# Shaping a minibinder against a DUF4388 domain

Target, a DUF4388 domain-containing protein from Synechococcales (possibly one domain of it): MQGTLNEIDLRSILRLIELGQRTGQLFVEVYPHQSCGRVLLDKVGYWFFFFVDGKLVYAADQDCGNLRRLQDYLRHHDIAIPLGEIELESLALNHIPEYACLWQLLSKNILTPAQAHRIVLGMVQEVLFDVLSLRQGNFVFALGSALEPPLTSFAITPY

Starting binder, 69 residues: MSLLEIAFSIFRQLARQGDEDFAELLVDFQEILESSDDPEIREMGFAFKRFLERNPDLYERILRRRRNQ

The predicted pose of the binder on its target:
């Protein structure tokens, strides 16, 4: 499934994925020559959303290779990062280091499932704010998931 | 209709309308979300604050407009 945000809006895309109970990834991008479609913004980039059985389980933008966003959410929840407990070499080999770090924190009981759910909820919501502010962009939905449990068990209903 | 659905519906409508009035309403919207008694709504408020911070051109336009009003 692919197209443009001019032809179908994001909410309709999300409903189709939910109704079909699809597992996969939604990619949204704005090329430099297209100009940002946001009313107040002139920005290019790409964003992605991960789905399991039609439910959002994670979302990020092109900067997902660093851990600044995760650090902000951890600080917001008053969680100190025990750097000695994070296996940085395994993060560097991962396509989605932020997601891998969340999994490590949860598996080591540094995060509770409730904390992880709230953090992932916020992460998805901020990416939704980015994409919903776009007037134009290209989207592609691809079947299949690169995410591993347990985070794929935290379904989110952002709408 | 959940409160989260209502919040996203409001944001979507504001994003479609107009540039300058839209920007002022977004700051007020962020403050309302962060002041909620509901932890999920407060999380949405924090996510929206990060959205504004990641879009500094938008934030600067809001501040300039407030000074000129």
């Amino acid at each position: 499934m692919q197209g443009t945000l001019n032809e179908i809006d994001l909410r309709s895309i999300l409903r189709l994925i939910e109704l079909g109970q699809r597992t996969g990834q939604l990619f949204v991008e704005v090329y430099p020559h297209q100009s940002c479609g946001r009313v107040l913004l002139d920005k290019v980039g790409y964003w992605f959303f991960f789905f399991v059985d039609g439910k959002l389980v994670y979302a990020a933008d092109q900067d997902c290779g660093n851990l600044r966003r995760l650090q902000d959410y951890l600080r917001h929840h008053d969680i100190a990062i025990p750097l000695g407990e994070i296996e940085l070499e395994s993060l560097a080999l991962n396509h989605i280091p932020e997601y891998a770090c969340l999994w490590q924190l949860l598996s080591k009981n540094i995060l509770t499932p409730a904390q992880a759910h709230r953090i992932v909820l916020g992460m998805v919501q901020e990416v939704l704010f980015d994409v919903l502010s776009l007037r134009q962009g290209n989207f592609v939905f691809a079947l299949g998931s690169a995410l591993e449990p347990p985070l794929t068990s935290f379904a989110i209903t952002p709408y | 209709m959940s409160l989260l659905e209502i919040a996203f519906s409001i944001f979507r409508q504001l994003a479609r309308q107009g540039d300058e009035d839209f920007a002022e309403l977004l700051v007020d919207f962020q403050e309302i979300l962060e002041s909620s008694d509901d932890p999920e709504i407060r999380e949405m408020g924090f996510a929206f604050k990060r959205f504004l911070e990641r879009n500094p051109d938008l934030y600067e336009r809001i501040l300039r407009r407030r000074r000129n009003q």

The site is mostly helical. On the target, L121, L128, F129 and L132 offer nonpolar surface, while R69, D72, Y73, H76, H77, R118, E126 and D130 offer polar and charged groups. The binder faces them chiefly with helices 1 and 3.

All structures and binding effects here are model predictions, and experiments might show otherwise. Each round makes a replacement in the current lead, initially the starting binder, and is judged against it.

## Helix 1 and the target's charged patch

Round 1. Binder F8, in helix 1, rests against target Q125, L128, F129, L132 and P158. What is your verdict on F8V for binding: a help, a hindrance or neither?

Prediction: Neither, really, so the lead stays. Valine makes no lasting contact with the target, and binder F11 loses target L132. Despite its many neighbours, the ring at position 8 seems dispensable.

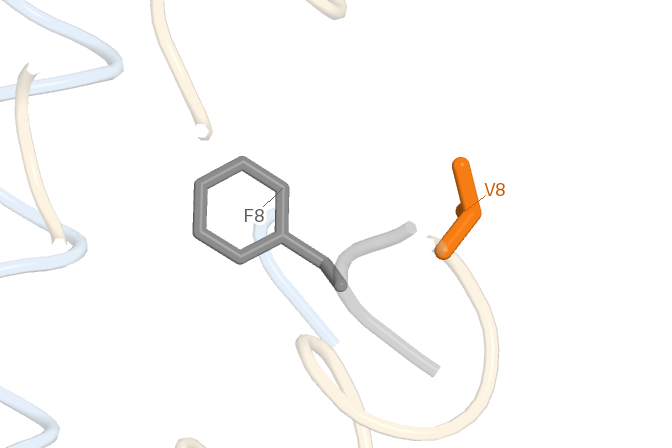
F8V, with the old binder overlaid on the new pose and no target residue near enough to draw; close-ups show old side chains in gray, new ones in orange and target residues in blue. Only one of the repeated predictions is pictured each time, with dashes for its possible hydrogen bonds; the description keeps to bonds found in a majority of the models.

Round 2. Binder R50, in helix 3, lies against target R69 and Y73 and forms salt bridges with D72 and E126. How would you characterise the binding outcome of R50Y?

Prediction: Greatly impaired binding, and the replacement is dropped. The model cannot place this variant reliably. Tyrosine is bulky but uncharged, so the likely loss is the pairing with the target's acids.

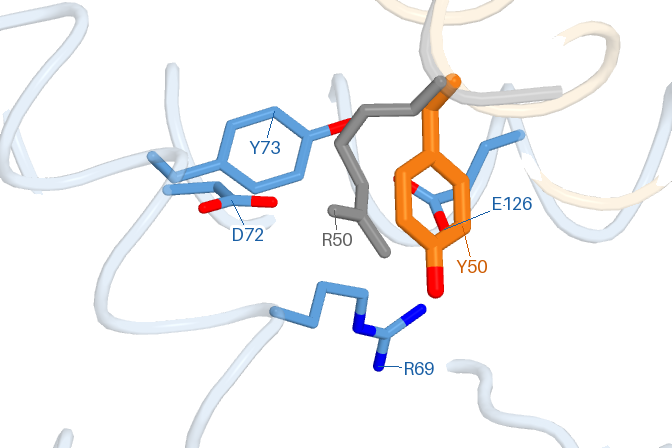
R50Y overlaid on the lead's pose, with target R69, D72, Y73 and E126.

Round 3. Binder E5, near the start of helix 1, touches target Y159. Is E5P likely to strengthen binding?

Prediction: No, it is probably neutral, and E5 stays. Proline still touches Y159, so this contact appears not to need a charge. Proline also tends to be tolerated in a helix's first turn.

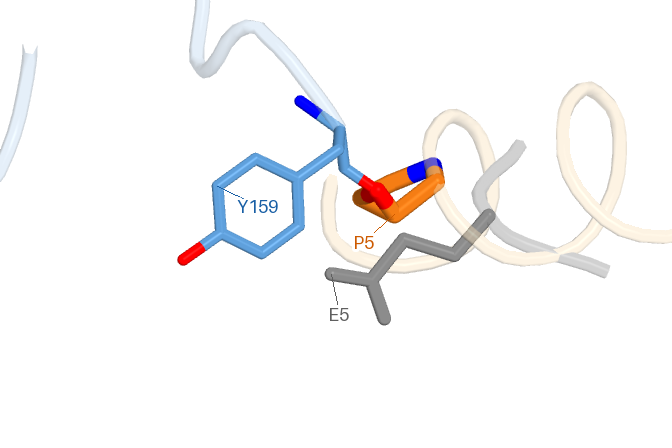
E5P beside target Y159.

Round 4. Binder R50 again starts out against target R69 and Y73, bridging D72 and E126. Would R50T hurt the binder's grip?

Prediction: Yes, it would weaken binding severely, so R50 remains. No dependable pose emerges. A small polar residue fares as poorly as a large aromatic one, suggesting that arginine's charge and reach are what suit this spot.

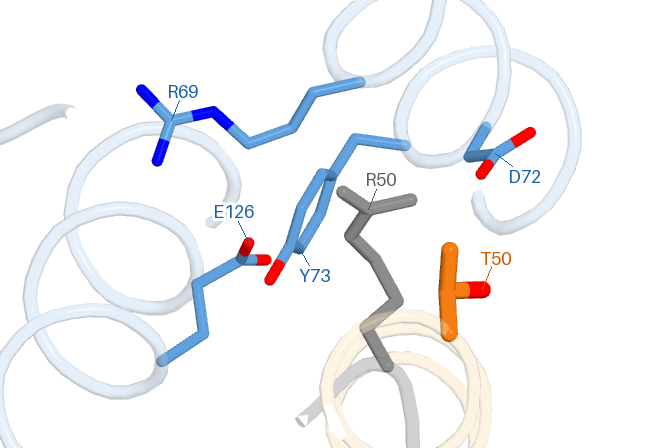
R50T overlaid on the lead's pose, with target R69, D72, Y73 and E126.

## The middle of helix 3

Round 5. Binder A47 sits against target G122, Q125 and E126. Is A47L a help, a hindrance or neither?

Prediction: A hindrance, and it is not kept. Leucine reaches target Y73 and F129 and retains G122 and Q125, but the binder shifts. Binder F8 and F11 lose target L132, and binder E53 and D57 approach the like charges of target D72 and D42. The branched side chain probably fits poorly where the helices come close.

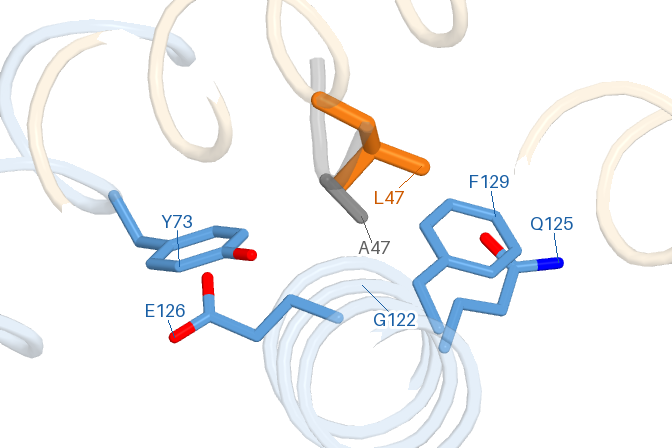
A47L among target Y73, G122, Q125, E126 and F129.

Round 6. Binder F46 lies on target D72, Y73 and H76. How would you describe binding after F46I?

Prediction: Heavily impaired, so F46 stays. The variant has no trustworthy pose. Isoleucine is also nonpolar, which suggests that a flat ring matters beside the target's tyrosine and histidine. Isoleucine's branching near the backbone may suit the helix less well too.

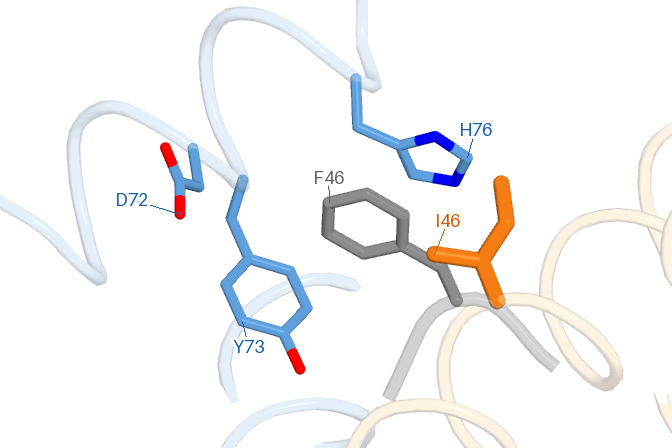
F46I overlaid on the lead's pose, with target D72, Y73 and H76.

Round 7. Binder M44 contacts target Q125 and F129. Is M44D likely to tighten binding?

Prediction: No, it probably weakens it greatly, and the lead is unchanged. The model finds no convincing placement. Aspartate presumably takes away nonpolar packing while forcing a charge against the target's phenylalanine.

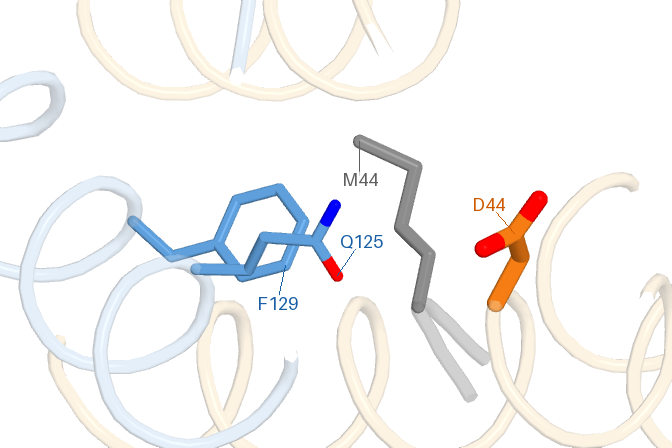
M44D overlaid on the lead's pose, with target Q125 and F129.

Round 8. Binder A47 still nestles against target G122, Q125 and E126. Would A47M loosen the binder's hold?

Prediction: No, binding should hold steady, and alanine is retained. Methionine only grazes G122 and Q125. The binder shifts and loses contacts with target L121 and L132, while binder E43 gains a hydrogen bond to target H76. Size alone therefore cannot explain the leucine result; flexible, unbranched methionine may be able to bend aside.

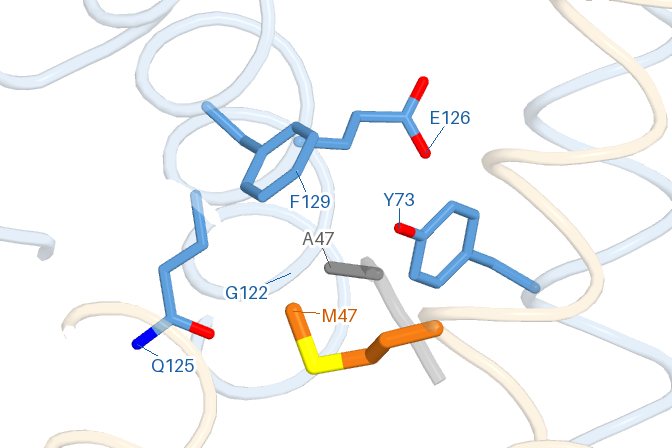
A47M among target Y73, G122, Q125, E126 and F129.

## Around target F129

Round 9. Binder F51, in helix 3, presses on target F129 and D130. What is your verdict on F51A: help, hindrance or neither?

Prediction: A major hindrance, so it is set aside. The pose becomes uncertain. A methyl group probably leaves bare much of the surface that the ring covers.

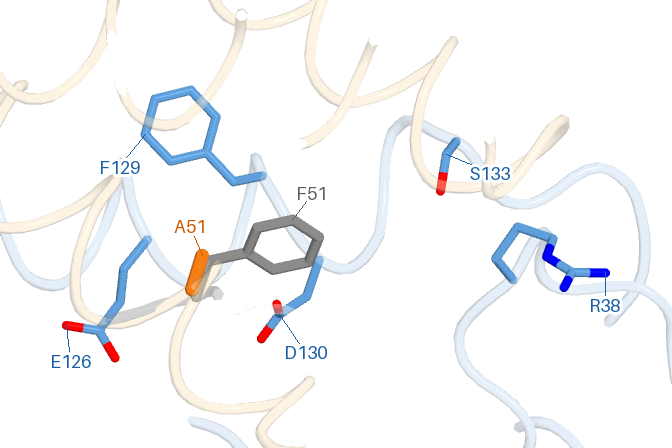
F51A with target R38, E126, F129, D130 and S133.

Round 10. Binder F48, also in helix 3, meets target F129. Characterise the binding outcome of F48P.

Prediction: Sharply impaired binding, and F48 stays. No reliable pose is found. Proline removes an aromatic contact and breaks backbone hydrogen bonding in mid-helix. Either could be responsible, and this round cannot separate them.

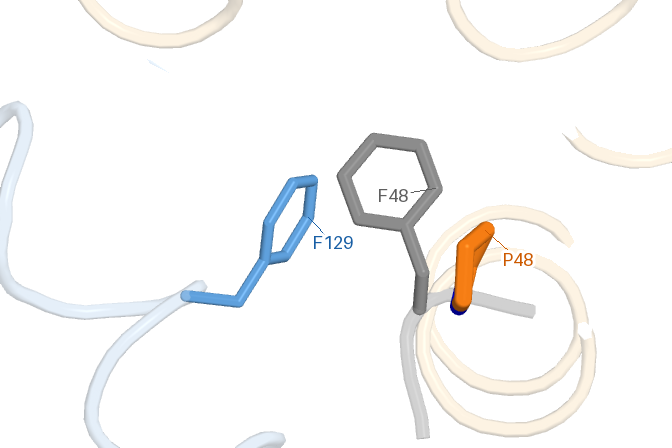
F48P beside target F129.

## The edges of the site

Round 11. Binder E40, near the start of helix 3, touches target L121. Is E40D likely to strengthen binding?

Prediction: Yes, likely, and this variant becomes the current lead. Aspartate keeps L121 and forms a salt bridge with target R118. Binder P39 also meets R118, binder L4 reaches target P158, and binder E43 hydrogen bonds to target H76, although binder R54 loses its hydrogen bond to the backbone of target E126. The charge is unchanged, so the shorter side chain probably positions it better for the arginine.

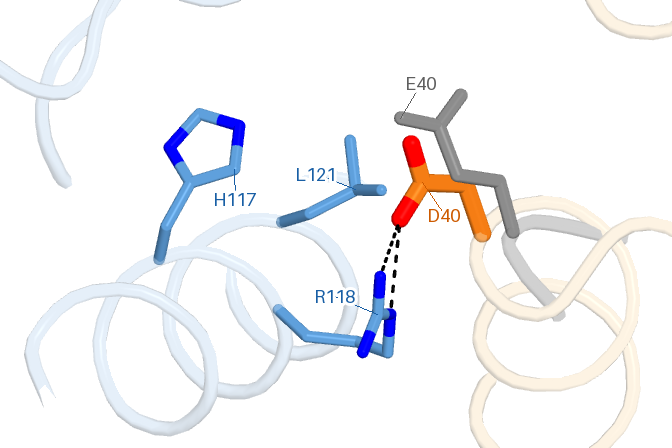
E40D with target H117, R118 and L121.

Round 12. Binder R61, in helix 4, has no persistent contact with the target. Would R61E hurt the grip of the lead, which now carries E40D?

Prediction: No, binding should stay much the same, and R61 is kept. Glutamate touches target L40 in a loop. That a charge reversal matters so little suggests a peripheral position.

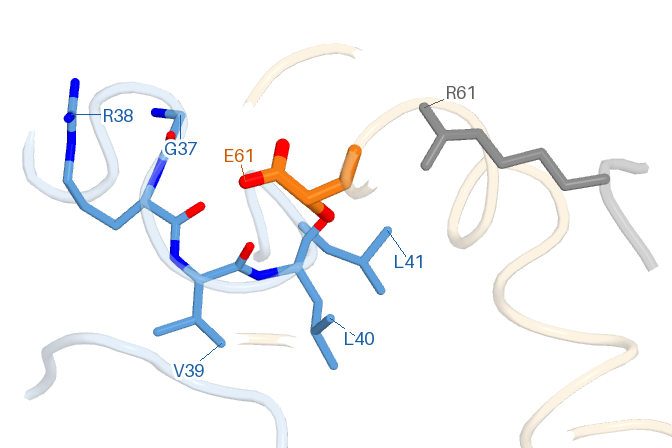
R61E, with the old binder overlaid on the new pose, near target G37, R38, V39, L40 and L41.

Round 13. In the current lead, binder F8 lies against target R11 and L132. Does F8M help, hinder or do neither?

Prediction: Neither, so the lead stands. Methionine keeps L132 but not R11. Together with the valine result, this suggests that position 8 accepts nonpolar side chains of quite different shapes.

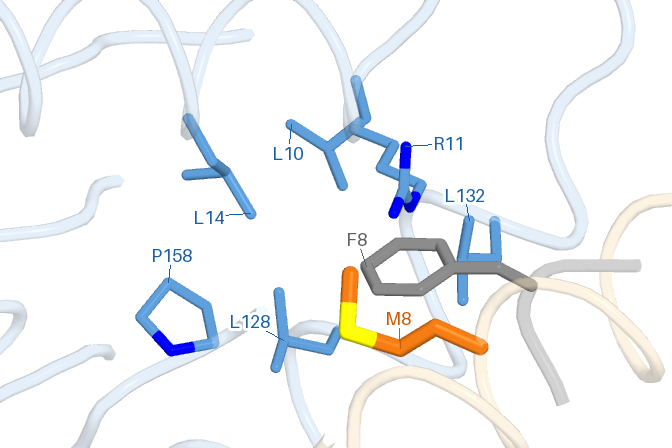
F8M with target L10, R11, L14, L128, L132 and P158.

## Facing the target helix from G122 to S133

Round 14. With E40D in place, binder A47 contacts target G122 and E126. How would you characterise binding with A47L in this setting?

Prediction: Greatly impaired, and alanine stays. Leucine touches target Y73 and G122, and the binder shifts. Binder F11 loses target L132 and S133, while like charges approach: binder R16 near target R135, and binder E53 near target D72. As before, accommodating leucine seems to disturb packing elsewhere.

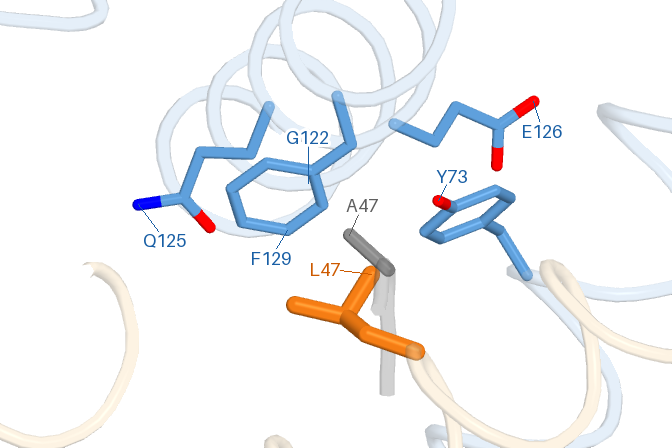
A47L in the E40D background, with target Y73, G122, Q125, E126 and F129.

Round 15. Binder F51 now covers target F129, D130 and S133. Is F51A likely to improve binding here?

Prediction: No, it probably weakens it, and the replacement is discarded. Alanine retains only F129, the pose moves, and binder F11 trades target L132 and S133 for R38. The penalty is milder than in round 9, but both results suggest that the ring helps seat the binder.

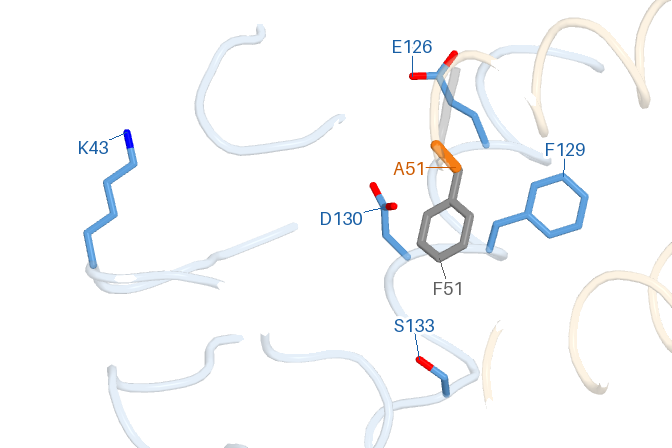
F51A in the E40D background, with target K43, E126, F129, D130 and S133.

Round 16. Binder L3, at the start of helix 1, makes no consistent contact with the target. Would L3V hurt the binder's grip?

Prediction: No, it would improve it greatly, and the variant becomes the current lead. Valine settles on target F129, binder L4 gains target L132, and binder M44 exchanges target F129 for L121. The compact side chain may let helix 1 sit better on the nonpolar patch, though the contacts only partly explain so large a gain.

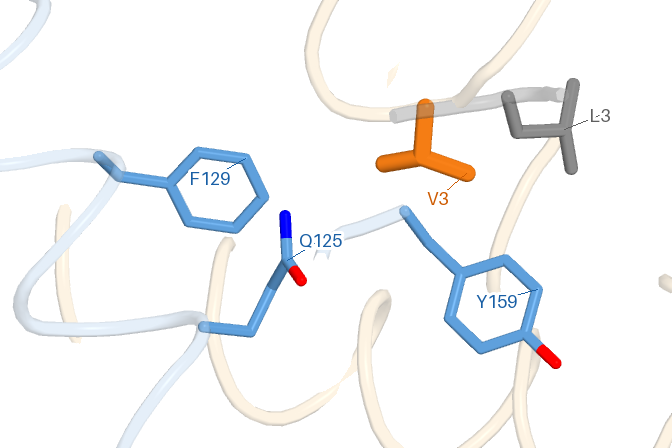
L3V with target Q125, F129 and Y159.

## What this target wants

The best design overall carries L3V + E40D. It is predicted to bind far better than the starting binder, with a confidently modelled interface.

Final sequence: MSVLEIAFSIFRQLARQGDEDFAELLVDFQEILESSDDPDIREMGFAFKRFLERNPDLYERILRRRRNQ

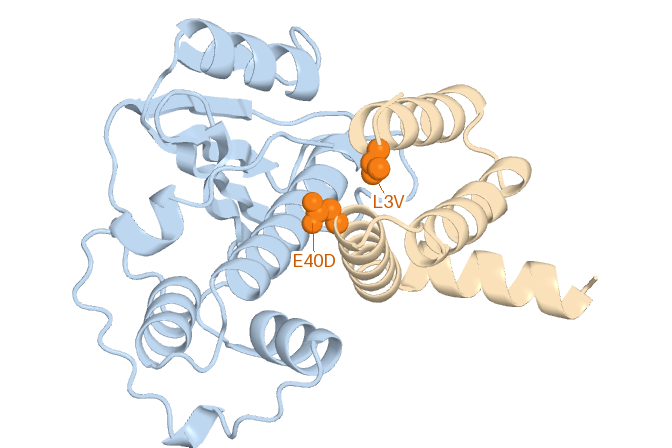
The whole final complex, with the target in pale blue, the binder in pale orange and the side chains changed by L3V + E40D as orange spheres.

The predictions favor nonpolar cover over target L121, F129 and L132. On the binder, that means compact valine at position 3, methionine at 44, and phenylalanine at 48 and 51. Binder L4 and F11 share this surface, though neither is varied here.

On the polar side, they favor binder R50 between target D72 and E126, the flat ring of binder F46 against target Y73 and H76, and the short acid of binder D40 beside target R118. Opposite target G122, alanine suits binder position 47, and methionine is tolerated without gain. Binder positions 5, 8 and 61 appear more forgiving.

The changes to avoid in the binder, by these predictions, are removing the charge at 50, losing the rings at 46 or 51, and introducing an acid at 44, leucine at 47 or proline at 48.